The target was the PCI domain of eukaryotic translation initiation factor 3 subunit M from Drosophila erecta.

Target sequence: LSSKVMIELLGTYTADNACVAREDAMKCIVTALADPNTFLLDPLLALKPVRFLEGDLIHDLLSIFVSEKLPAYVQFYEDHREFVNSQGLNHEQNMKKMRLLTFMQLAESSPEMTFETLTKELQINEDEVEPFVIEVLKTKLVRARLDQANHKVHITSTMH

Starting nanobody, numbered sequentially along its chain: EVQLLESGGGEVQPGGSLRLSCAASGSITRIGPMSWYRQAPGKQREWVSTIAVKGFAEYAESVKGRFTISRDNAKNTLYLQMSSLRAEDTAVYYCAREEYGSDGSSSPRVYWGQGTLVTVKP

The predicted pose of the binder on its target:
Amino acid sequence: LSSKVMIELLGTYTADNACVAREDAMKCIVTALADPNTFLLDPLLALKPVRFLEGDLIHDLLSIFVSEKLPAYVQFYEDHREFVNSQGLNHEQNMKKMRLLTFMQLAESSPEMTFETLTKELQINEDEVEPFVIEVLKTKLVRARLDQANHKVHITSTMH
Amino acid sequence: EVQLLESGGGEVQPGGSLRLSCAASGSITRIGPMSWYRQAPGKQREWVSTIAVKGFAEYAESVKGRFTISRDNAKNTLYLQMSSLRAEDTAVYYCAREEYGSDGSSSPRVYWGQGTLVTVKP
Repeated sequence: LSSKVMIELLGTYTADNACVAREDAMKCIVTALADPNTFLLDPLLALKPVRFLEGDLIHDLLSIFVSEKLPAYVQFYEDHREFVNSQGLNHEQNMKKMRLLTFMQLAESSPEMTFETLTKELQINEDEVEPFVIEVLKTKLVRARLDQANHKVHITSTMH
Repeated sequence: EVQLLESGGGEVQPGGSLRLSCAASGSITRIGPMSWYRQAPGKQREWVSTIAVKGFAEYAESVKGRFTISRDNAKNTLYLQMSSLRAEDTAVYYCAREEYGSDGSSSPRVYWGQGTLVTVKP
């Protein structure tokens, strides 16, 4: 099942059956986290079956993707490596997705960012900034320009 | 292994109140959601309420507004405050705890207590 269909299915649970939907809720979270094309994750946190997972490691991981930045994920992986791997999630793919999500958070809060800020926040080398920004632009979630002379990225628009 | 021990049941008059407790002990490796179920004589066990680790709670329609579930995570204890009790609330009340296994299984392991009897006199 696609992550969109699974999210819609979870939305149909009522109060009296939400507590027995834990298995489906966990599968939905894992599928959404693993999907390289799913970036809008915050609606999952509102679903009753997902709320009953509050306190579980899978819920902590989802919360990191929704509201935290890359360093929080890196720490989570170091603390819970076996858990992440046991869910069938891939650390390198998680890093890629968290870098993108972190960039989107930074872009929403500032119209420009230095390469220094990006290397620090995304944990990449300076020579990796341009290829990374090009990959972000391919998502069409943000419009930006590279200013190589001044070592900056200018955000021209973001998607709602 | 986790062991669950209910207490606080007894006899009350209609409109009365009781507070049930469920103490969890043993090898508690992960804190998870906890639930109350009840089973009236001759009936199937029915869900009453569930509370997540961080306090999100839901209730069966038959008890909403009258029962309040709470937990103390430091003491590993679950509570059910019952008010405005009715004859149909007479049942054995069971504490249940769900945990996922260490093998990465998505199927929860459910631990049950032995129950505490609540009788609401006619």

Every structure and binding outcome here is a prediction drawn from a modelled interface, not a measurement.

## Variant 1: S105I

We begin in the binder's CDR3, where S105I replaced a serine that had no lasting contact with the target. Predicted affinity was much higher, and this variant became the parent sequence.

Ile105 lay against target Glu82, Phe83 and Ser86, probably giving the loop a hydrophobic foothold that serine could not offer. Binder Lys54 also gained a backbone hydrogen bond to target Glu54, and binder Tyr100 bonded to the backbone of target Phe52.

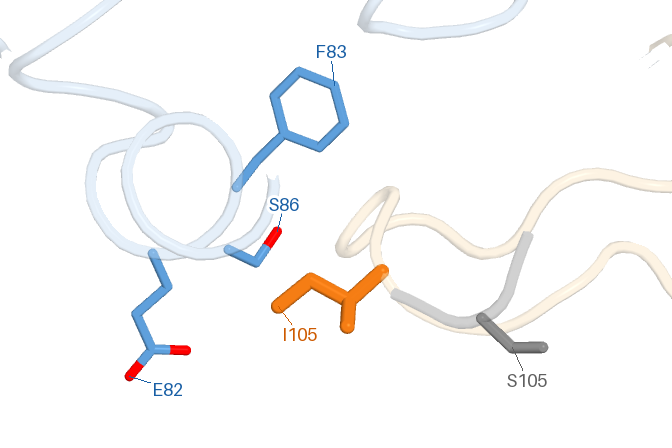
S105I beside target Glu82, Phe83 and Ser86, with the old binder laid onto the new pose, the old side chain gray, the new one orange and target residues blue. Only one of the repeated predictions is pictured each time, with dashes for its possible hydrogen bonds; a bond that most other predictions lack is treated as absent in the text.

## Variant 2: G32R

In CDR1, G32R put arginine in place of a glycine that only grazed target Glu54. The swap was predicted to be strongly deleterious.

Arg32 did form a salt bridge with target Asp56, but binder Tyr100 lost its hydrogen bond to target Phe52, and binder Pro108 left target Arg22. Accommodating the long side chain may have cost more than the new charge pair returned.

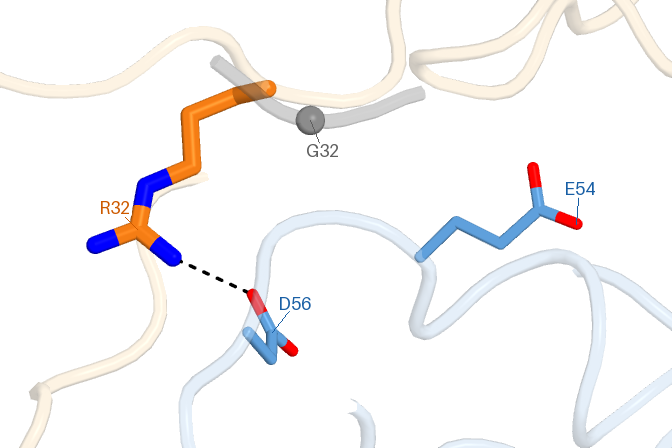
G32R with target Glu54 and Asp56.

## Variant 3: F56R

Now take Phe56 in CDR2, whose ring rested against target Lys48, Arg51 and Phe52. F56R was predicted to destabilize the complex severely.

The binder could no longer be placed reliably, so we have only chemistry to go on. The swap removed an aromatic partner for target Phe52 and introduced a positive charge where two basic target residues would likely repel it.

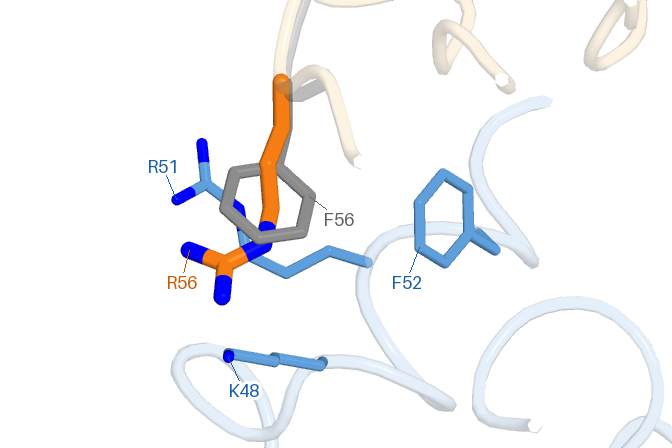
F56R laid onto the parent's pose, with target Lys48, Arg51 and Phe52.

## Variant 4: T50F+Y substitution at Phe56

T50F+F56Y gave that same ring a hydroxyl and enlarged binder Thr50, which touched target Cys19 and Phe52. Predicted affinity fell far below that of the parent sequence.

No trustworthy binding geometry emerged. Crowding around target Phe52 is plausible, since both side chains grew, but we cannot separate their effects.

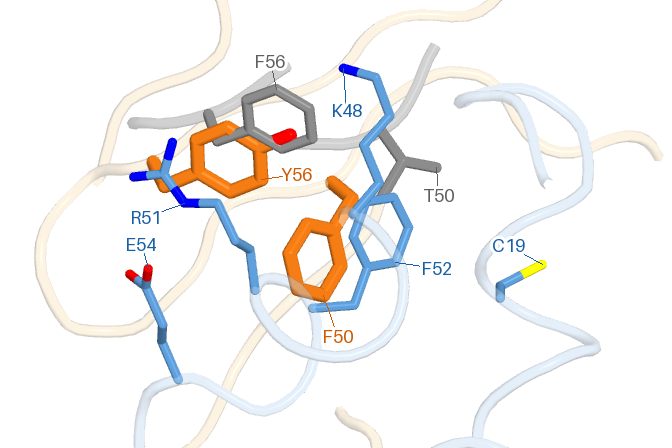
T50F+F56Y with target Cys19, Lys48, Arg51, Phe52 and Glu54.

## Variant 5: R30K

Arg30 in CDR1 hydrogen-bonded to the backbone of target Gly55, leaned on Leu57 and formed a salt bridge with Asp60. R30K kept its charge, and predicted affinity was lower.

Lys30 merely brushed target Leu57, and the hydrogen bonds from binder Lys54 and Tyr100 disappeared too. Charge alone was apparently insufficient: arginine's broad guanidinium group can engage several partners in a way that lysine's amine seldom matches.

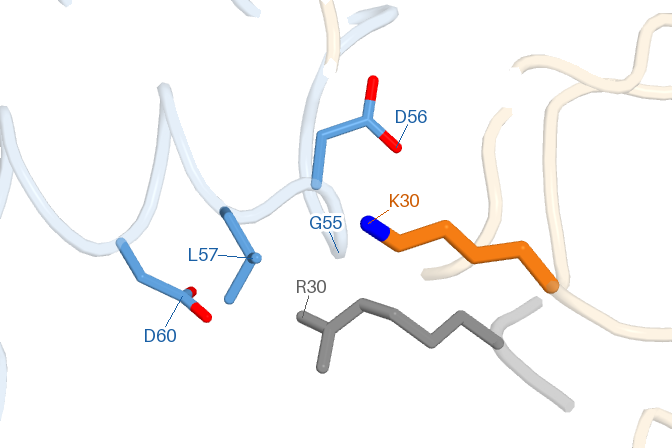
R30K with target Gly55, Asp56, Leu57 and Asp60.

## Variant 6: A52L+Y59F

Back in CDR2, A52L+Y59F changed an alanine that sat against target Phe52 and a tyrosine that skimmed target Ala15. The pair was predicted to be highly deleterious.

The binder's position became too uncertain to read contacts from. Leucine may have been too large for the alanine's space, although the missing tyrosine hydroxyl could also have mattered.

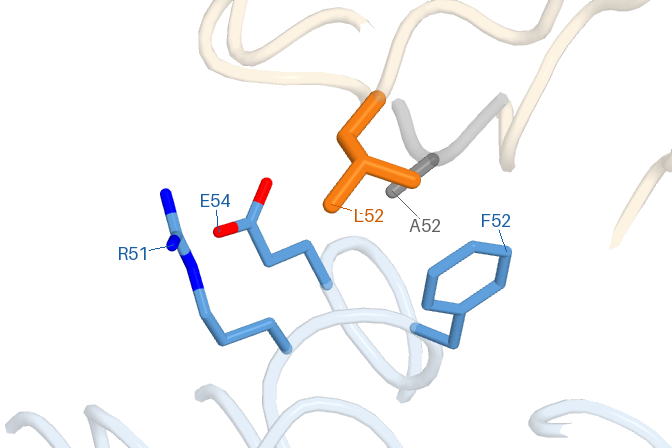
A52L with target Arg51, Phe52 and Glu54.

## Variant 7: A52M+V53Y

A52M+V53Y changed the same alanine along with binder Val53, which contacted target Glu54. The result was a large drop in predicted affinity.

Met52 reached target Phe52 and Glu54, while Tyr53 found no stable partner. Binder Arg30 lost target Leu57 and Asp60, and binder Lys54 lost its backbone hydrogen bond. Extra bulk from either swap may have nudged these residues out of register.

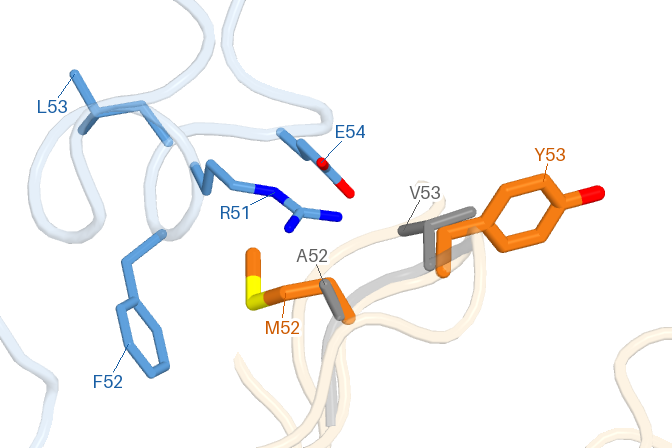
A52M+V53Y with target Arg51, Phe52, Leu53 and Glu54, the old binder laid onto the new pose.

## Variant 8: F56E+P108W

F56E+P108W involved two binder loops: Phe56 met target Lys48, Arg51 and Phe52, while Pro108 in CDR3 met target Arg22. Together the swaps were predicted to destabilize the complex greatly.

There was no dependable pose to inspect. You might expect glutamate to suit those basic neighbours, but like arginine earlier, it gave up the aromatic ring. That loss may explain the result, as may the bulky tryptophan.

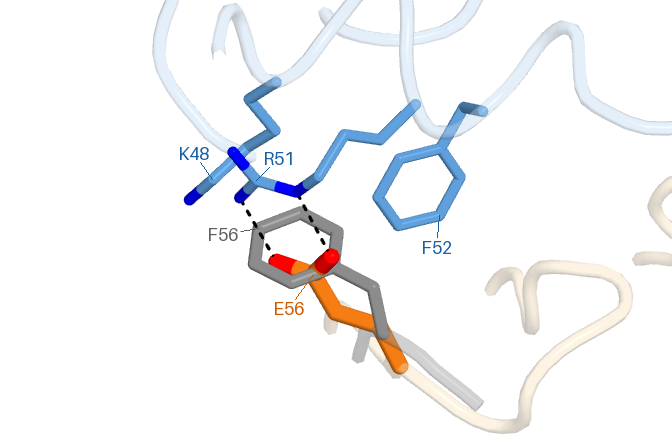
F56E with target Lys48, Arg51 and Phe52.

## Variant 9: P33F

Pro33 in CDR1 made only glancing contact with target Phe52. With P33F, predicted affinity was far lower.

How this variant would sit on the target was unclear. Proline is compact and restricts the backbone, so phenylalanine could have both crowded the interface and altered the loop's shape.

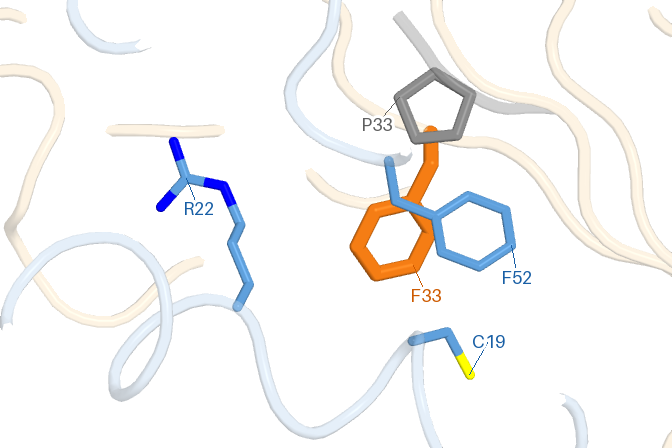
P33F with target Cys19, Arg22 and Phe52.

## Variant 10: T29F+I105S

T29F+I105S replaced binder Thr29, which had no regular target partner, and restored serine where Ile105 met target Glu82, Phe83 and Ser86. This combination was predicted to be very deleterious.

Neither new residue held on to the target, and the binder shifted. Its Glu98 gained a salt bridge with target Arg22, but its Tyr100 lost the bond to target Phe52. Given the first variant, removing isoleucine is the likely cause, though Phe29 may have contributed.

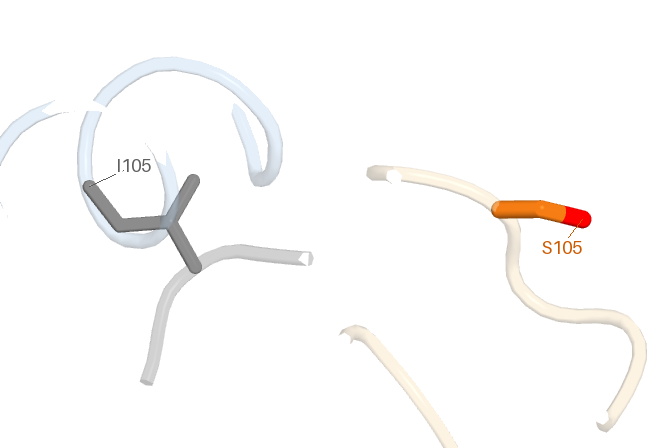
I105S with the old binder laid onto the new pose and no target residue near enough to draw.

## Variant 11: I31L+I105T

What about threonine there? I31L+I105T paired that swap with a change to binder Ile31, which lightly touched target Glu54 and Gly55. Predicted affinity dropped sharply.

Leu31 just grazed target Gly55, Thr105 made no persistent contact, and binder Tyr100 again lost its hydrogen bond. Threonine is branched like isoleucine but shorter and more polar, which suggests that this site needs hydrophobic reach. An effect of Leu31 cannot be excluded.

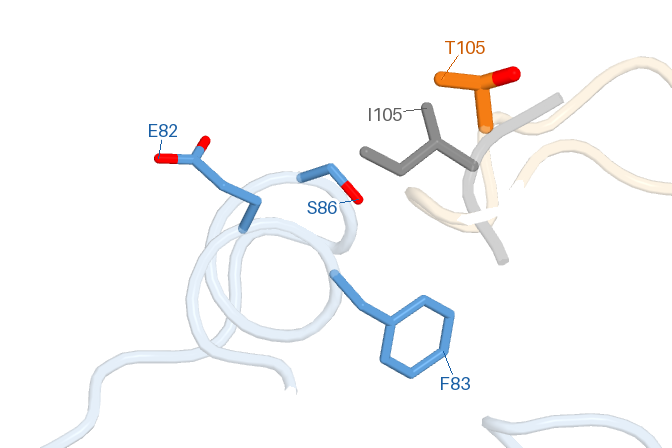
I105T with target Glu82, Phe83 and Ser86.

## Variant 12: P108E

P108E introduced a negative charge where binder Pro108 rested on target Arg22. The swap was predicted to be deleterious.

Glu108 formed no salt bridge or other lasting contact. Instead the binder moved: its Gly104 backbone bonded to target Arg22, its Ile105 met target Glu23 and Met26, and its Arg30 lost target Gly55, Leu57 and Asp60. Proline may have been holding CDR3 in a shape that let CDR1 engage as well.

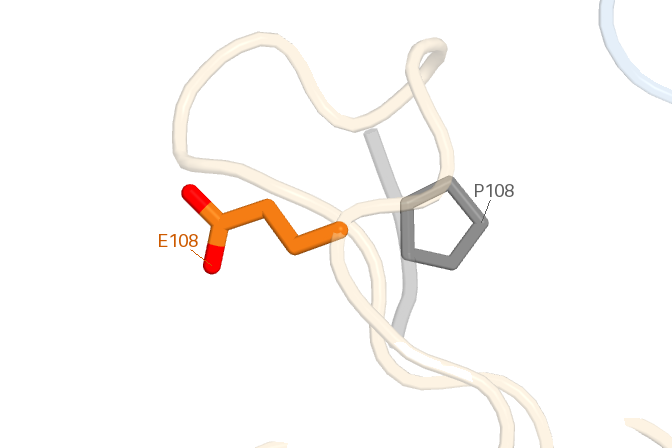
P108E with the old binder laid onto the new pose and no target residue within drawing range.

## Variant 13: K54L+G104Q

K54L+G104Q changed binder Lys54, which touched target Glu54 and bonded to it through the backbone, and binder Gly104, which skirted target Leu57 and Phe83. Predicted affinity was lower than for the parent sequence.

Gln104 contacted target Asp56, Leu57 and Phe83 and hydrogen-bonded to the Leu57 backbone. Leu54 touched target Glu54 and Gly55 without the old bond. Meanwhile binder Arg30 lost its whole network, perhaps because glutamine competed for the space around target Leu57, though neither swap was tried alone.

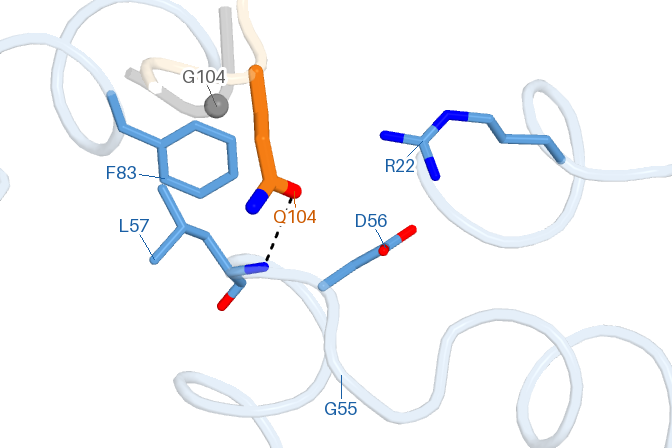
G104Q with target Arg22, Gly55, Asp56, Leu57 and Phe83.

## Variant 14: G32H+Y59M

G32H+Y59M altered two binder residues with faint contacts, Gly32 near target Glu54 and Tyr59 near target Ala15. The swaps were predicted to destabilize the complex substantially.

Neither replacement engaged the target. Binder Arg30 lost target Leu57 and Asp60, and binder Lys54 lost its backbone hydrogen bond. Alongside G32R, this hints that glycine's small size or backbone freedom matters, although Met59 may share the blame.

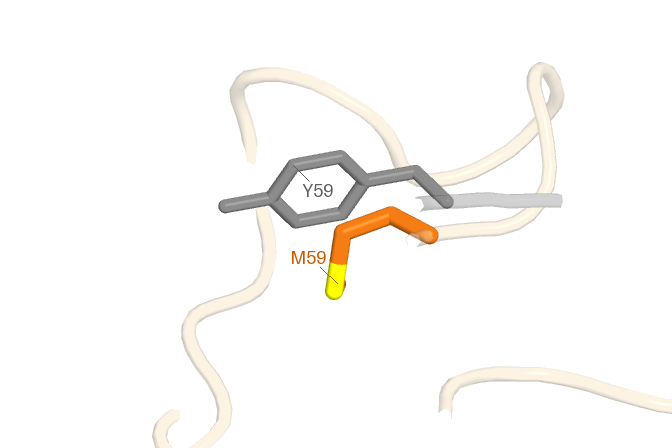
Y59M, with no target residue close enough to show.

## Variant 15: K54R+Y100F

K54R+Y100F kept a positive residue beside target Glu54 and removed the hydroxyl from binder Tyr100, which contacted target Arg22, Gly55 and Asp56 and bonded to the Phe52 backbone. The pair was predicted to be beneficial, and both swaps entered the parent sequence.

Arg54 preserved lysine's contacts. Phe100 gave up the hydrogen bond but kept the other neighbours and added target Leu53, while binder Pro33 settled against target Phe52. A snugger fit of the ring could explain the gain, but the credit belongs to the pair.

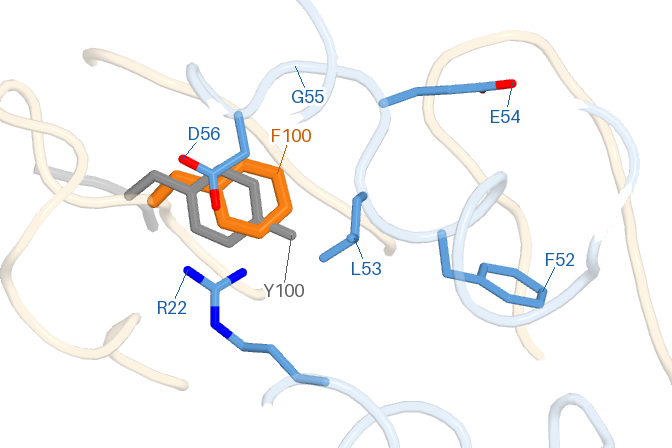
Y100F with target Arg22 and the stretch from Phe52 to Asp56.

## Variant 16: I31R+S107E

I31R+S107E placed charges at binder Ile31, at the fringe of target Glu54 and Gly55, and binder Ser107, which had no consistent contact. Predicted affinity rose, making this the new parent sequence.

Arg31 remained at that fringe, and Glu107 found no steady partner on the target. The contacts do not explain this gain.

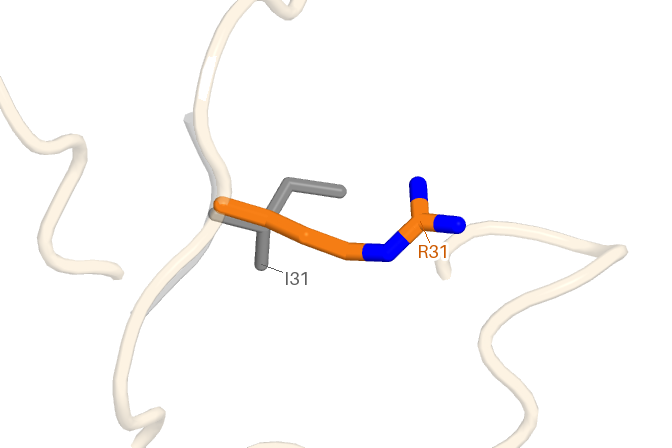
I31R, with no target residue near enough to appear.

## Variant 17: P33G+F100Y

P33G+F100Y removed the binder proline lying against target Phe52 and restored tyrosine where Phe100 met target Arg22, Leu53, Gly55 and Asp56. The combination was predicted to be strongly deleterious, and neither swap was kept.

The complex had no reliable arrangement. Earlier parents had accommodated Tyr100, so suspicion falls on glycine loosening CDR1 and removing a contact, though that swap was not isolated.

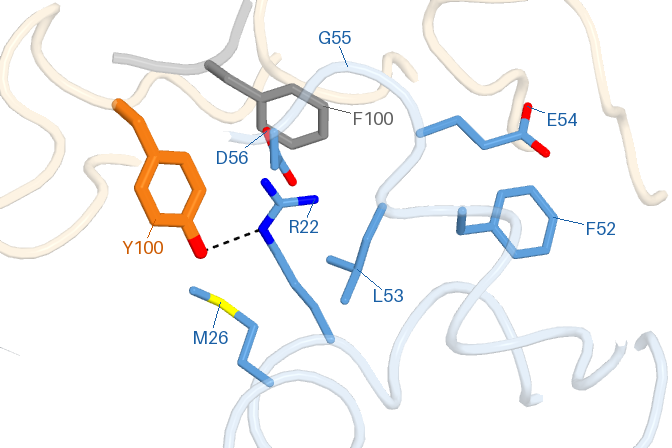
F100Y with target Arg22, Met26 and the stretch from Phe52 to Asp56.

## What the predictions favor

The best design was variant 16, carrying I31R+K54R+Y100F+S105I+S107E. Its interface was modelled with confidence, and its predicted affinity was far higher than the starting nanobody's.

Final sequence: EVQLLESGGGEVQPGGSLRLSCAASGSITRRGPMSWYRQAPGKQREWVSTIAVRGFAEYAESVKGRFTISRDNAKNTLYLQMSSLRAEDTAVYYCAREEFGSDGISEPRVYWGQGTLVTVKP

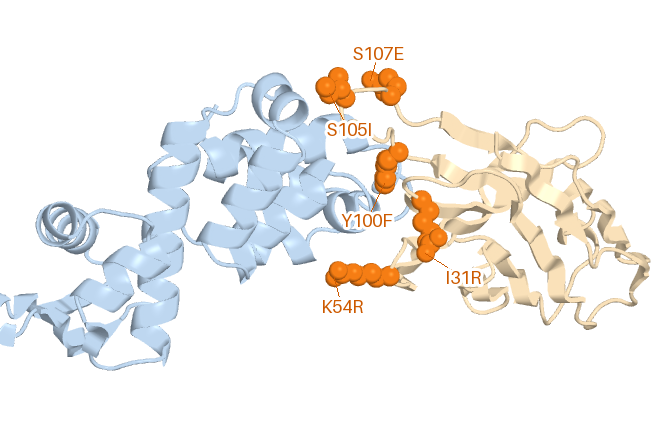
The whole final complex, with the target pale blue, the binder pale orange and side chains that differ from the start as orange spheres.

So what does this target want? Around target Phe52, the predictions favor compact binder residues, Pro33, Thr50 and Ala52, beside an aromatic Phe56, with binder Glu58 pairing with target Lys48. Along target Glu54 to Asp60, they favor arginine at binder position 30, a backbone hydrogen bond from position 54 and an aromatic ring at 100, with Arg54 and Phe100 preferred as a pair. Near target Phe83 and Ser86, they favor a hydrophobic side chain with isoleucine's reach at binder position 105, the clearest gain from a single swap.

The predictions argue against adding bulk around target Phe52, putting a charge at binder position 56, shrinking Ile105 to a polar residue, or replacing the binder's likely loop-shaping residues Gly32, Pro33 and Pro108. Above all, they discourage gaining a new salt bridge or hydrogen bond while disturbing the contacts that binder Arg30 and the ring at position 100 already make.